# Nanobody mutants against a MazF family regulator

The target is a MazF family transcriptional regulator from Pseudomonadota.

Target sequence: MERLIRGGIHLARLDPAKGAEIGKLRPVALLSAPEILEIDSPLLFVCPLSSRSEPRYASLHVPLSPRDDLKAESFALVEHCRAISRTRLCGPPIARLTESEIEVVLHRLMRLVGL

Starting nanobody, numbered sequentially along the chain: QVQLVESGGALVQPGGSLRLSCAASGFTLPIDSTRWYRQAPGKEREWVAAIFFTMRIITYEDSVKGRFTISRDDARNTVYLQMNSLKPEDTAVYYCAADEQKPTPRVFDDDDYDHWGQGTQVTVSS

Here is the predicted structure of the unmutated complex.
């Protein structure tokens, strides 16, 4: 069993998607608490990535500089955070968020839900 | 019409090599990614490798990493899968899939932008 680590970036199958949901095979960053990952939870909480961001939504999108196998600037789309089954993950991790990036993503998620 | 055509599947001996091709035609929007999958008899289709053009990601499933290489020929609108050190467990129908870049991040009916080929058979002799 591969250990999943908070901030790990993996490809995930997000289909089917409906309406405004983001879909397709795309990178996602793991946000599940380490305690949840340690118990091999069948559900993961993730933040999808995209190569594109609109300026007027910049407060919801966290820019990520290139790193590891993520070779171009990307954006964590906090408004698209969701739970997925761990069986949706494909392949090994391709990159990782830094600790400060994890903190920013989580902070924006707290604001999204009114905290 | 949008089409993906796989080619290059053949019968080879263990340890051999093959290069699969995925030729794309009829796309009106830029292709965002090309992905390879395979399906062995009686098994579910599994992901093998992917190349994302805009995000510039190239990645492989663990069992093929180091043996398979995905590459691209923009002039021919073709993606290749070079398969080296082939093993009997690599026997499968190989499919390519491609998705078009959505006009904006907020275009959310992703199924309209994902396309699949019909597959090419790879058999590593027994």
């Amino acid at each position: 069993m591969e250990r999943l680590i908070r901030g790990g970036i993996h490809l995930a199958r997000l289909d089917p998607a409906k309406g405004a949901e983001i879909g397709k095979l795309r990178p996602v960053a793991l946000l599940s608490a380490p305690e949840i990952l340690e118990i091999d939870s069948p559900l993961l909480f993730v933040c999808p990535l995209s190569s594109r961001s609109e300026p007027r939504y910049a407060s919801l999108h966290v820019p990520l500089s290139p790193r590891d196998d993520l070779k171009a600037e990307s954006f964590a789309l906090v408004e698209h955070c969701r739970a997925i089954s761990r069986t949706r993950l494909c392949g090994p991790p391709i990159a990782r968020l830094t600790e400060s990036e994890i903190e920013v993503v989580l902070h924006r998620l707290m604001r999204l839900v009114g905290l | 019409q949008v089409q993906l055509v796989e080619s290059g599947g053949a019968l080879v001996q263990p340890g051999g090599s093959l290069r699969l091709s995925c030729a794309a035609s009829g796309f009106t929007l830029p292709i965002d990614s090309t992905r390879w999958y395979r399906q062995a008899p009686g098994k579910e289709r599994e992901w093998v490798a992917a190349i994302f053009f805009t995000m510039r990601i190239i990645t492989y499933e663990d069992s093929v990493k180091g043996r398979f290489t995905i590459s691209r020929d923009d002039a021919r609108n073709t993606v290749y899968l070079q398969m080296n050190s082939l093993k009997p467990e690599d026997t499968a129908v190989y499919y390519c899939a491609a998705d078009e870049q959505k006009p904006t991040p907020r275009v959310f009916d992703d199924d309209d932008y994902d396309h699949w080929g019909q597959g090419t058979q790879v058999t590593v002799s027994s």

Every structure and binding outcome here is a prediction from a modeled interface, not a measurement.

## 1. Met55Phe

Problem: What happens when Met55Phe puts an aromatic ring in the binder's CDR2?

Solution: Predicted binding is weaker, so the start remains the running best. Neither design can be placed reliably on the target, which leaves no contacts to explain the loss.

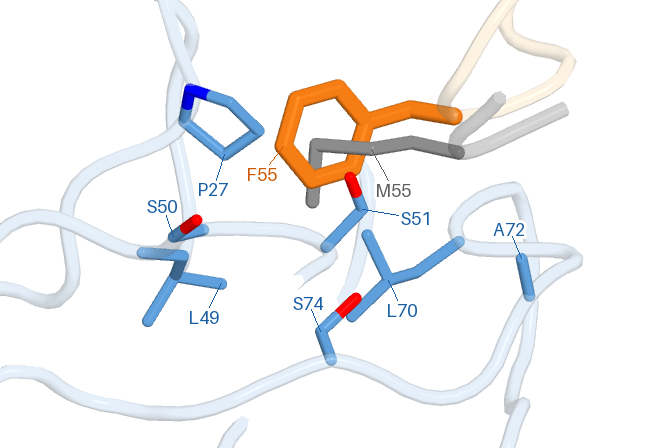
Met55Phe, with the old side chain gray, the new one orange, and target residues including Pro27, Leu49 and Leu70 blue. Each close-up shows one of several predicted models, with close polar atoms joined by dashes; only those that persist from model to model count as bonds in the text.

## 2. Thr104Ile, Phe108Tyr and Asp111Glu

Problem: How does CDR3 respond to Thr104Ile, Phe108Tyr and Asp111Glu together?

Solution: The mutant scores below the running best and is dropped. Its position on the target is uncertain, and no single mutation can be blamed.

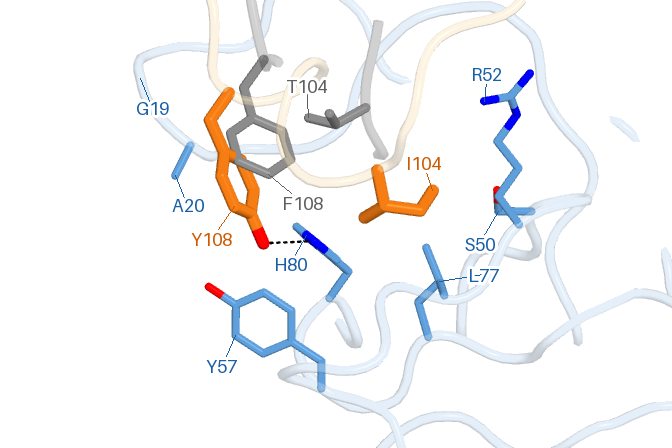
Phe108Tyr and Thr104Ile with target Gly19, Ala20, Arg52, Tyr57 and His80.

## 3. Phe108Ile, Asp110Glu and Tyr113Pro

Problem: What comes of combining Phe108Ile, Asp110Glu and Tyr113Pro in CDR3?

Solution: The combination is expected to reduce affinity and is not kept. It removes two aromatic rings and constrains the backbone, but without a dependable complex the cause stays open.

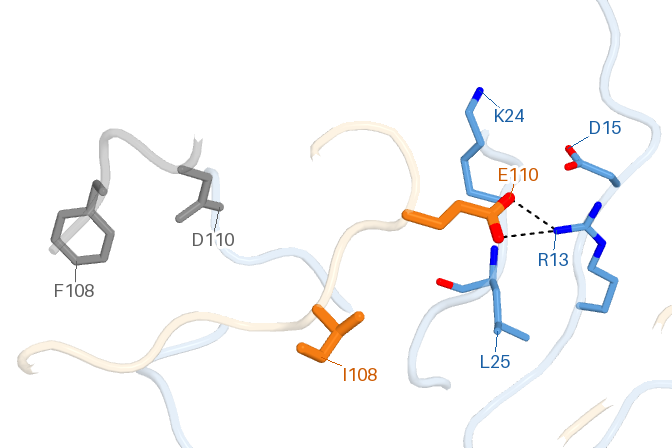
Asp110Glu and Phe108Ile, overlaid near target Arg13, Asp15, Lys24 and Leu25.

## 4. Ala50Ile

Problem: Does the extra bulk of Ala50Ile in CDR2 help or hurt?

Solution: This mutant is expected to be a weaker binder than the start, which stays in place. No clear binding geometry emerges to show why.

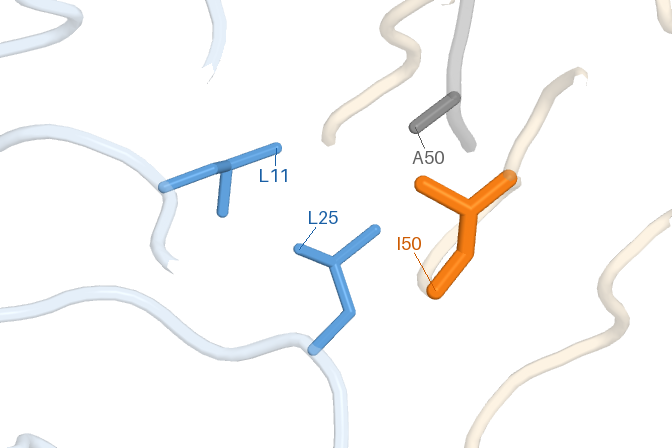
Ala50Ile beside target Leu11 and Leu25.

## 5. Asp110Glu

Problem: What does the CDR3 mutation Asp110Glu do alone?

Solution: It scores below the running best and is set aside. Glutamate keeps the charge and adds one carbon, so length may matter here, though neither model is certain enough to supply contacts.

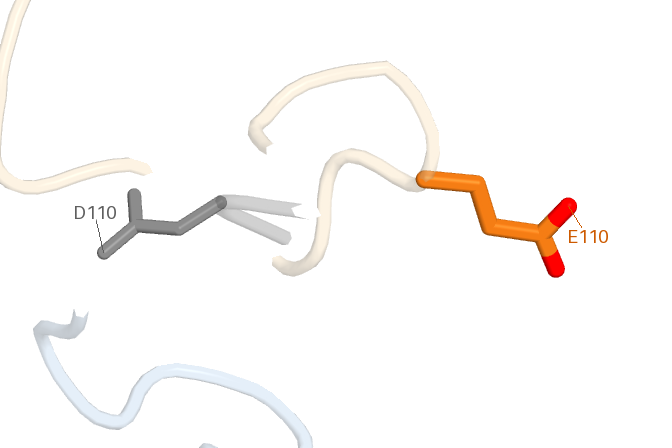
Asp110Glu in overlay, with no target residue close enough to draw.

## 6. Thr104Ala

Problem: How does trimming a CDR3 side chain with Thr104Ala affect the binder?

Solution: Predicted binding is about the same, and the start is retained. The new alanine only grazes target Glu54, and the threonine hydroxyl appears dispensable in this setting.

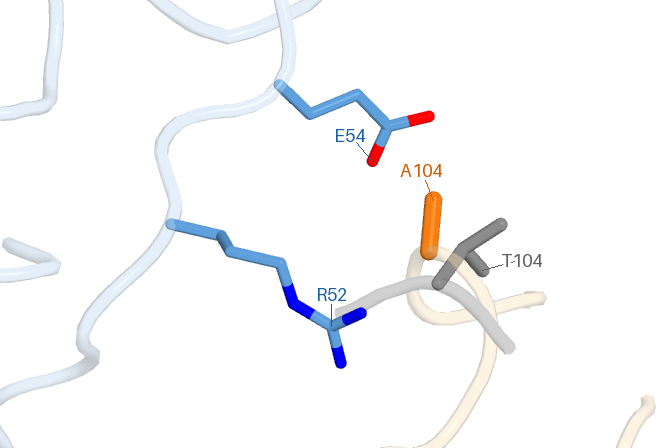
Thr104Ala near target Arg52 and Glu54.

## 7. Thr54Phe

Problem: What follows when Thr54Phe replaces a small polar CDR2 residue with an aromatic one?

Solution: The mutant is expected to be a much stronger binder and becomes the running best. Unlike the start, it takes up a defined position on the target. Yet binder Phe54 only brushes target Ser51 and Ala72, so its direct contacts do not explain so large a gain.

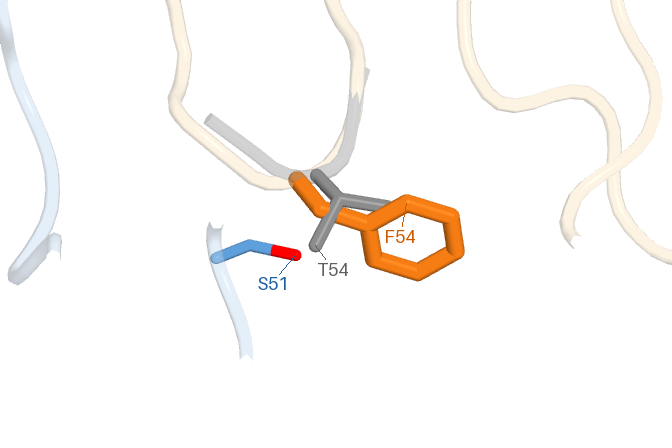
Thr54Phe next to target Ser51.

## 8. Lys102Pro

Problem: With Phe54 in the binder, what is the effect of Lys102Pro in CDR3?

Solution: It is expected to enhance affinity and is carried forward. The lysine makes only faint contact with target Lys24 and Arg52, whereas the proline's backbone hydrogen-bonds to Arg52. Binder Asp99 also gains a salt bridge to target Lys24, and binder Arg106 settles against target Glu54 and Tyr57. Removing a positive charge near two basic residues plausibly eases repulsion, and proline may steady the loop.

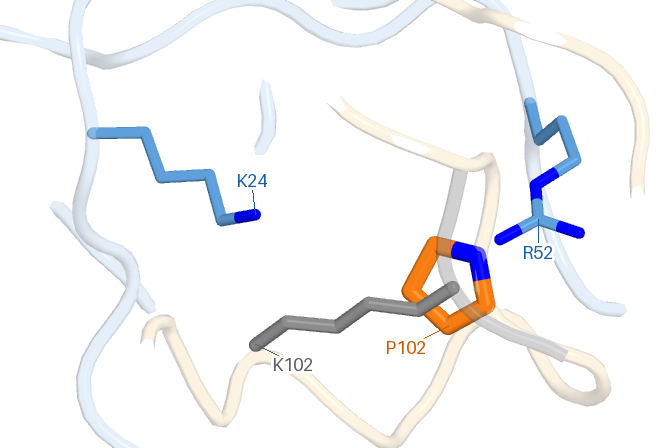
Lys102Pro with target Lys24 and Arg52.

## 9. Phe52Ile

Problem: What happens when Phe52Ile exchanges one hydrophobic CDR2 residue for another?

Solution: Predicted binding is far weaker, so the binder keeps Phe52. Its ring rests against target Leu11, Leu25 and Arg26, and with isoleucine the binder no longer docks convincingly. A smaller, branched side chain probably cannot cover this patch as a flat ring does.

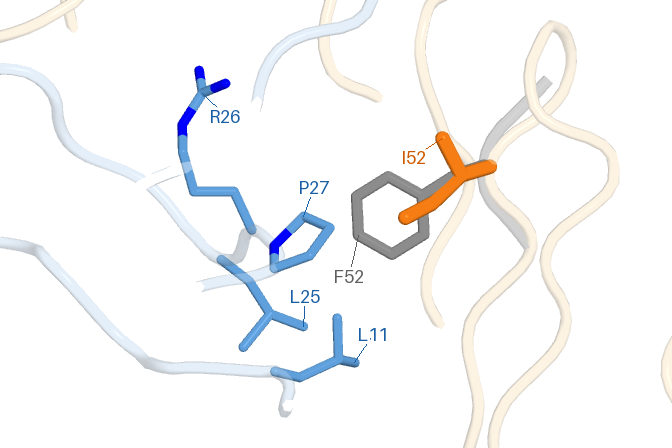
Phe52Ile, overlaid among target Leu11, Leu25, Arg26 and Pro27.

## 10. Phe54Ser, Gln101Leu and Phe108Ile

Problem: How does Phe54Ser in CDR2 fare alongside Gln101Leu and Phe108Ile in CDR3?

Solution: The mutant scores about level with the running best, which stands. Binder position 54 still skims target Ser51 and Ala72, and position 101 still leans on target Arg52. Position 108 moves from target Ile22 and His80 to Gly19 and Ala20. CDR3 gains hydrogen bonds to target His80, Gly19 and Gly23, while binder Trp47 loses target Leu25. Gains and losses may cancel, and a ring at 54 does not appear essential in this combination.

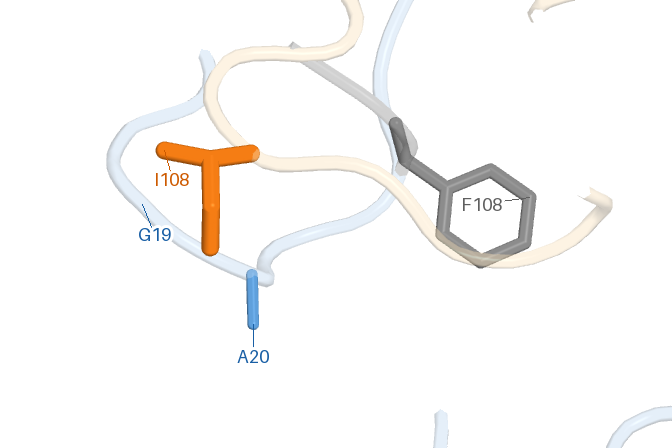
Phe108Ile, overlaid beside target Gly19 and Ala20.

## 11. Thr104Ser, Pro105His and Phe108Leu

Problem: What do Thr104Ser, Pro105His and Phe108Leu do together in CDR3?

Solution: Predicted binding is stronger, and all three join the running best. Binder Thr104 lightly touches target Arg52, whereas Ser104 hydrogen-bonds to target Glu54. Binder Pro105 simply lies against Arg52, but His105 hydrogen-bonds to target Ser50 and the Arg52 backbone, bonds through its own backbone to target Glu54 and His80, and packs against Glu54 and Leu77. Binder position 108 trades target Ile22 and His80 for Gly19 and Ala20.

Elsewhere, CDR3 gains hydrogen bonds to target Lys24, Gly19 and Gly23. Binder Trp47 and Phe52 lose target Leu25, and binder Arg106 loses target Glu54. Histidine's ability both to pack and to hydrogen-bond may suit this partly polar surface, but its contribution is not isolated.

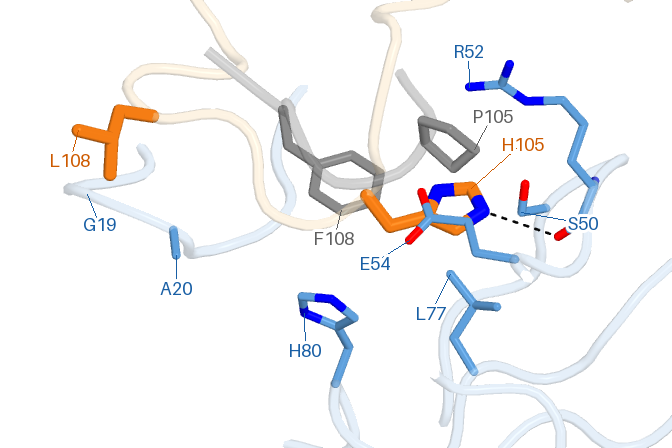
Pro105His and Phe108Leu with target Gly19, Ala20, Ser50, Arg52, Glu54, Leu77 and His80.

## 12. Ile57Thr

Problem: How does CDR2 take the hydroxyl introduced by Ile57Thr?

Solution: The mutation is expected to reduce affinity sharply and is rejected. Binder Ile57 nestles among target Pro27, Leu70 and Ile94, while threonine instead hydrogen-bonds to the backbone of target Asp69. Binder Trp47 and Phe52 regain target Leu25, but binder Met55 loses target Ser74. One polar bond seems a poor exchange for filling a hydrophobic site.

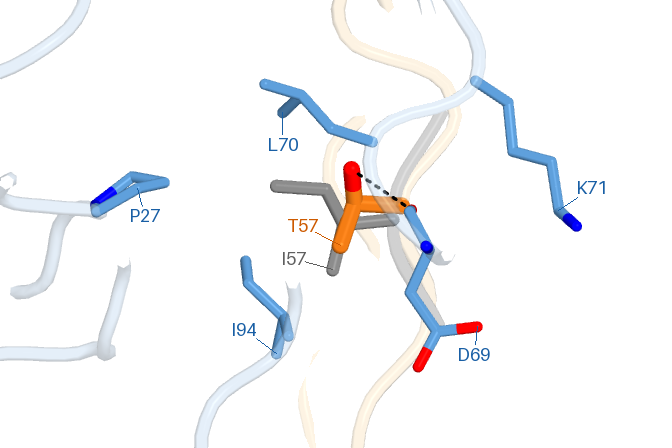
Ile57Thr among target Pro27, Asp69, Leu70 and Ile94.

## 13. Arg56Lys

Problem: Does it matter if Arg56Lys changes the kind of basic side chain in CDR2?

Solution: Predicted affinity is essentially unchanged, and the binder retains Arg56. Both residues lie against target Lys71 and Ala72 and form a main-chain hydrogen bond with Lys71. That bond needs no particular side chain, which may explain the tolerance. Binder Ser104 loses its bond to target Glu54 at no evident cost.

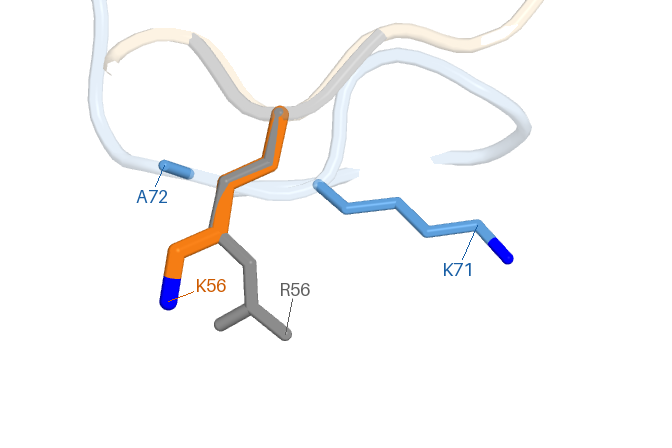
Arg56Lys alongside target Lys71 and Ala72.

## 14. Ser104Thr

Problem: What happens when Ser104Thr restores the starting residue at this CDR3 position?

Solution: The mutant scores on a par with the running best, so serine stays. Threonine packs against target Glu54 instead of hydrogen-bonding to it. This suggests that the gain in mutant 11 owes more to Pro105His, Phe108Leu or both.

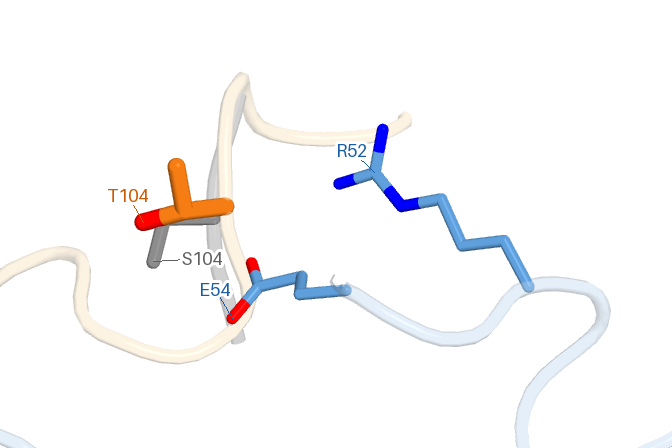
Ser104Thr near target Arg52 and Glu54.

## 15. Phe52Met, Asp99Ala and Ser104Arg

Problem: What results from Phe52Met in CDR2 with Asp99Ala and Ser104Arg in CDR3?

Solution: This is expected to be a far weaker binder and is discarded. In the running best, Phe52 covers target Leu11, Arg26 and Pro27, binder Asp99 forms a salt bridge with target Lys24, and binder Ser104 bonds to target Glu54. The mutant has no reliable placement. Losing the ring echoes Phe52Ile, but either charge change could also contribute.

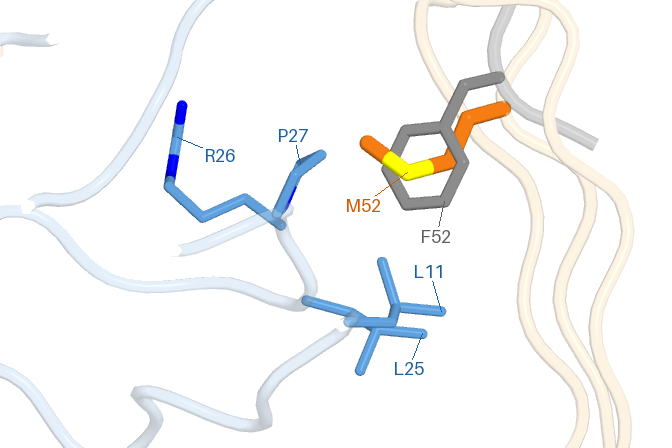
Phe52Met with target Leu11, Leu25, Arg26 and Pro27.

## 16. Phe52Trp, Arg56Gln and Asp111Gly

Problem: How do Phe52Trp and Arg56Gln in CDR2 combine with Asp111Gly in CDR3?

Solution: The mutant scores far below the running best and is not adopted. No trustworthy complex remains. Tryptophan may be too large for the patch around target Leu11, and glycine removes an aspartate that contacts target Asp15, Pro16 and Ala17 and hydrogen-bonds to the Ala17 and Lys24 backbones. Neither effect can be separated from the loss of binder Arg56 beside target Lys71.

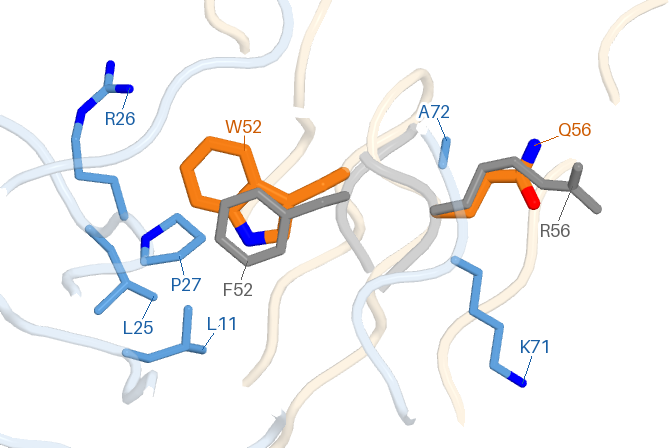
Phe52Trp and Arg56Gln with target Leu11, Arg26, Pro27, Lys71 and Ala72.

## 17. Ile57Gly, Thr59Ile and Gln101Met

Problem: What is the effect of Ile57Gly and Thr59Ile in CDR2 plus Gln101Met in CDR3?

Solution: Predicted binding is much weaker, leaving the running best unchanged. Beforehand, binder Thr59 touches target Leu11, and binder Gln101 hydrogen-bonds to target Ser51 while resting on Arg52. Afterwards, the binding geometry is unresolved. Emptying the hydrophobic site held by binder Ile57 is a likely cause, given Ile57Thr, though the other mutations may share the blame.

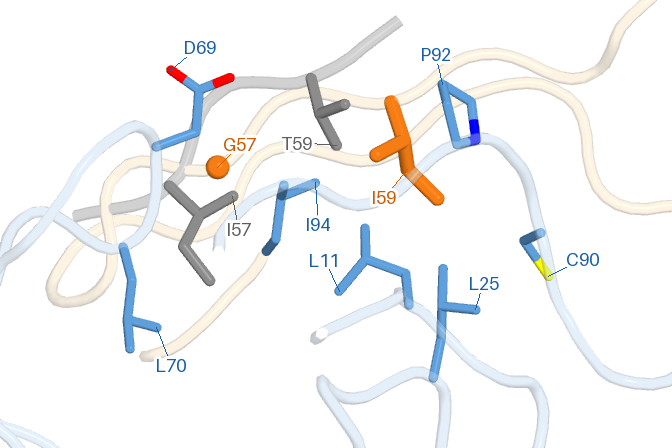
Thr59Ile and Ile57Gly with target residues including Leu11, Leu70 and Ile94.

## 18. Asp111Tyr

Problem: What happens when Asp111Tyr swaps a short CDR3 acid for an aromatic residue?

Solution: It is expected to reduce affinity, so aspartate stays. Tyrosine makes no lasting target contact, giving up the packing along target Asp15 to Ala17 and the bonds to the Ala17 and Lys24 backbones. The salt bridge to target Lys24 passes from binder Asp99 to Asp32, and binder Phe52 trades target Pro27 for Leu25. A compact carboxylate probably fits these backbone groups better than a bulky ring.

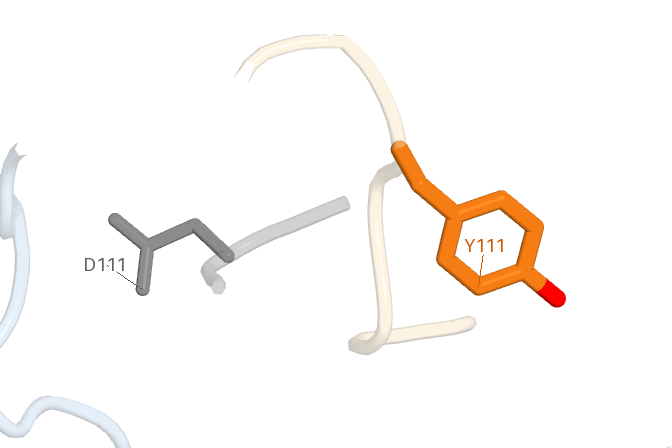
Asp111Tyr in overlay, with no target residue within drawing range.

## The overall best design

Mutant 11 is the overall best and is expected to be a far stronger binder than the start, with a confidently modeled interface. It carries Thr54Phe, Lys102Pro, Thr104Ser, Pro105His and Phe108Leu.

Final sequence: QVQLVESGGALVQPGGSLRLSCAASGFTLPIDSTRWYRQAPGKEREWVAAIFFFMRIITYEDSVKGRFTISRDDARNTVYLQMNSLKPEDTAVYYCAADEQPPSHRVLDDDDYDHWGQGTQVTVSS

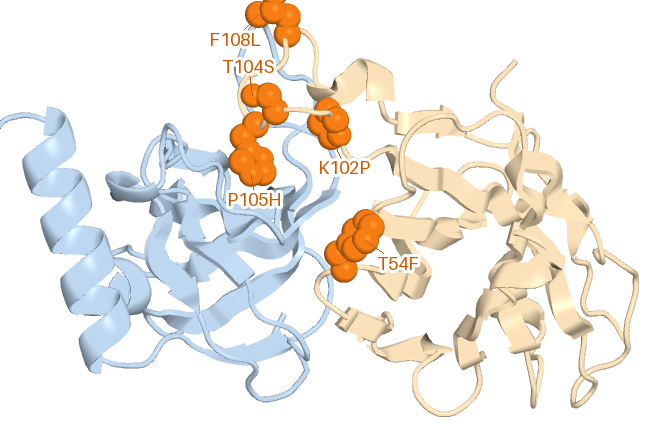
The final complex, with the target pale blue, the binder pale orange and the side chains that differ from the start as orange spheres.

## What this target wants from a binder

The predictions favor a hydrophobic CDR2 face: Phe52 on target Leu11, Arg26 and Pro27, Ile57 against target Pro27, Leu70 and Ile94, and Met55 near target Leu49 and Leu70. Binder position 56 bonds through its backbone and accepts arginine or lysine. Thr54Phe brings a large predicted gain that its contacts do not explain, and serine there is tolerated in one combination.

In CDR3, they favor aspartates at 99, 110 and 111 around target Lys24, and proline over lysine at 102 beside target Arg52. Binder His105 and Leu108 are favored as a pair, while position 104 accepts small side chains.

They argue against shrinking binder Ile57 to a polar residue, replacing Phe52 or putting a bulky ring at 111. Ala50Ile, Met55Phe and Asp110Glu are also disfavored, though each is tested only in the starting design.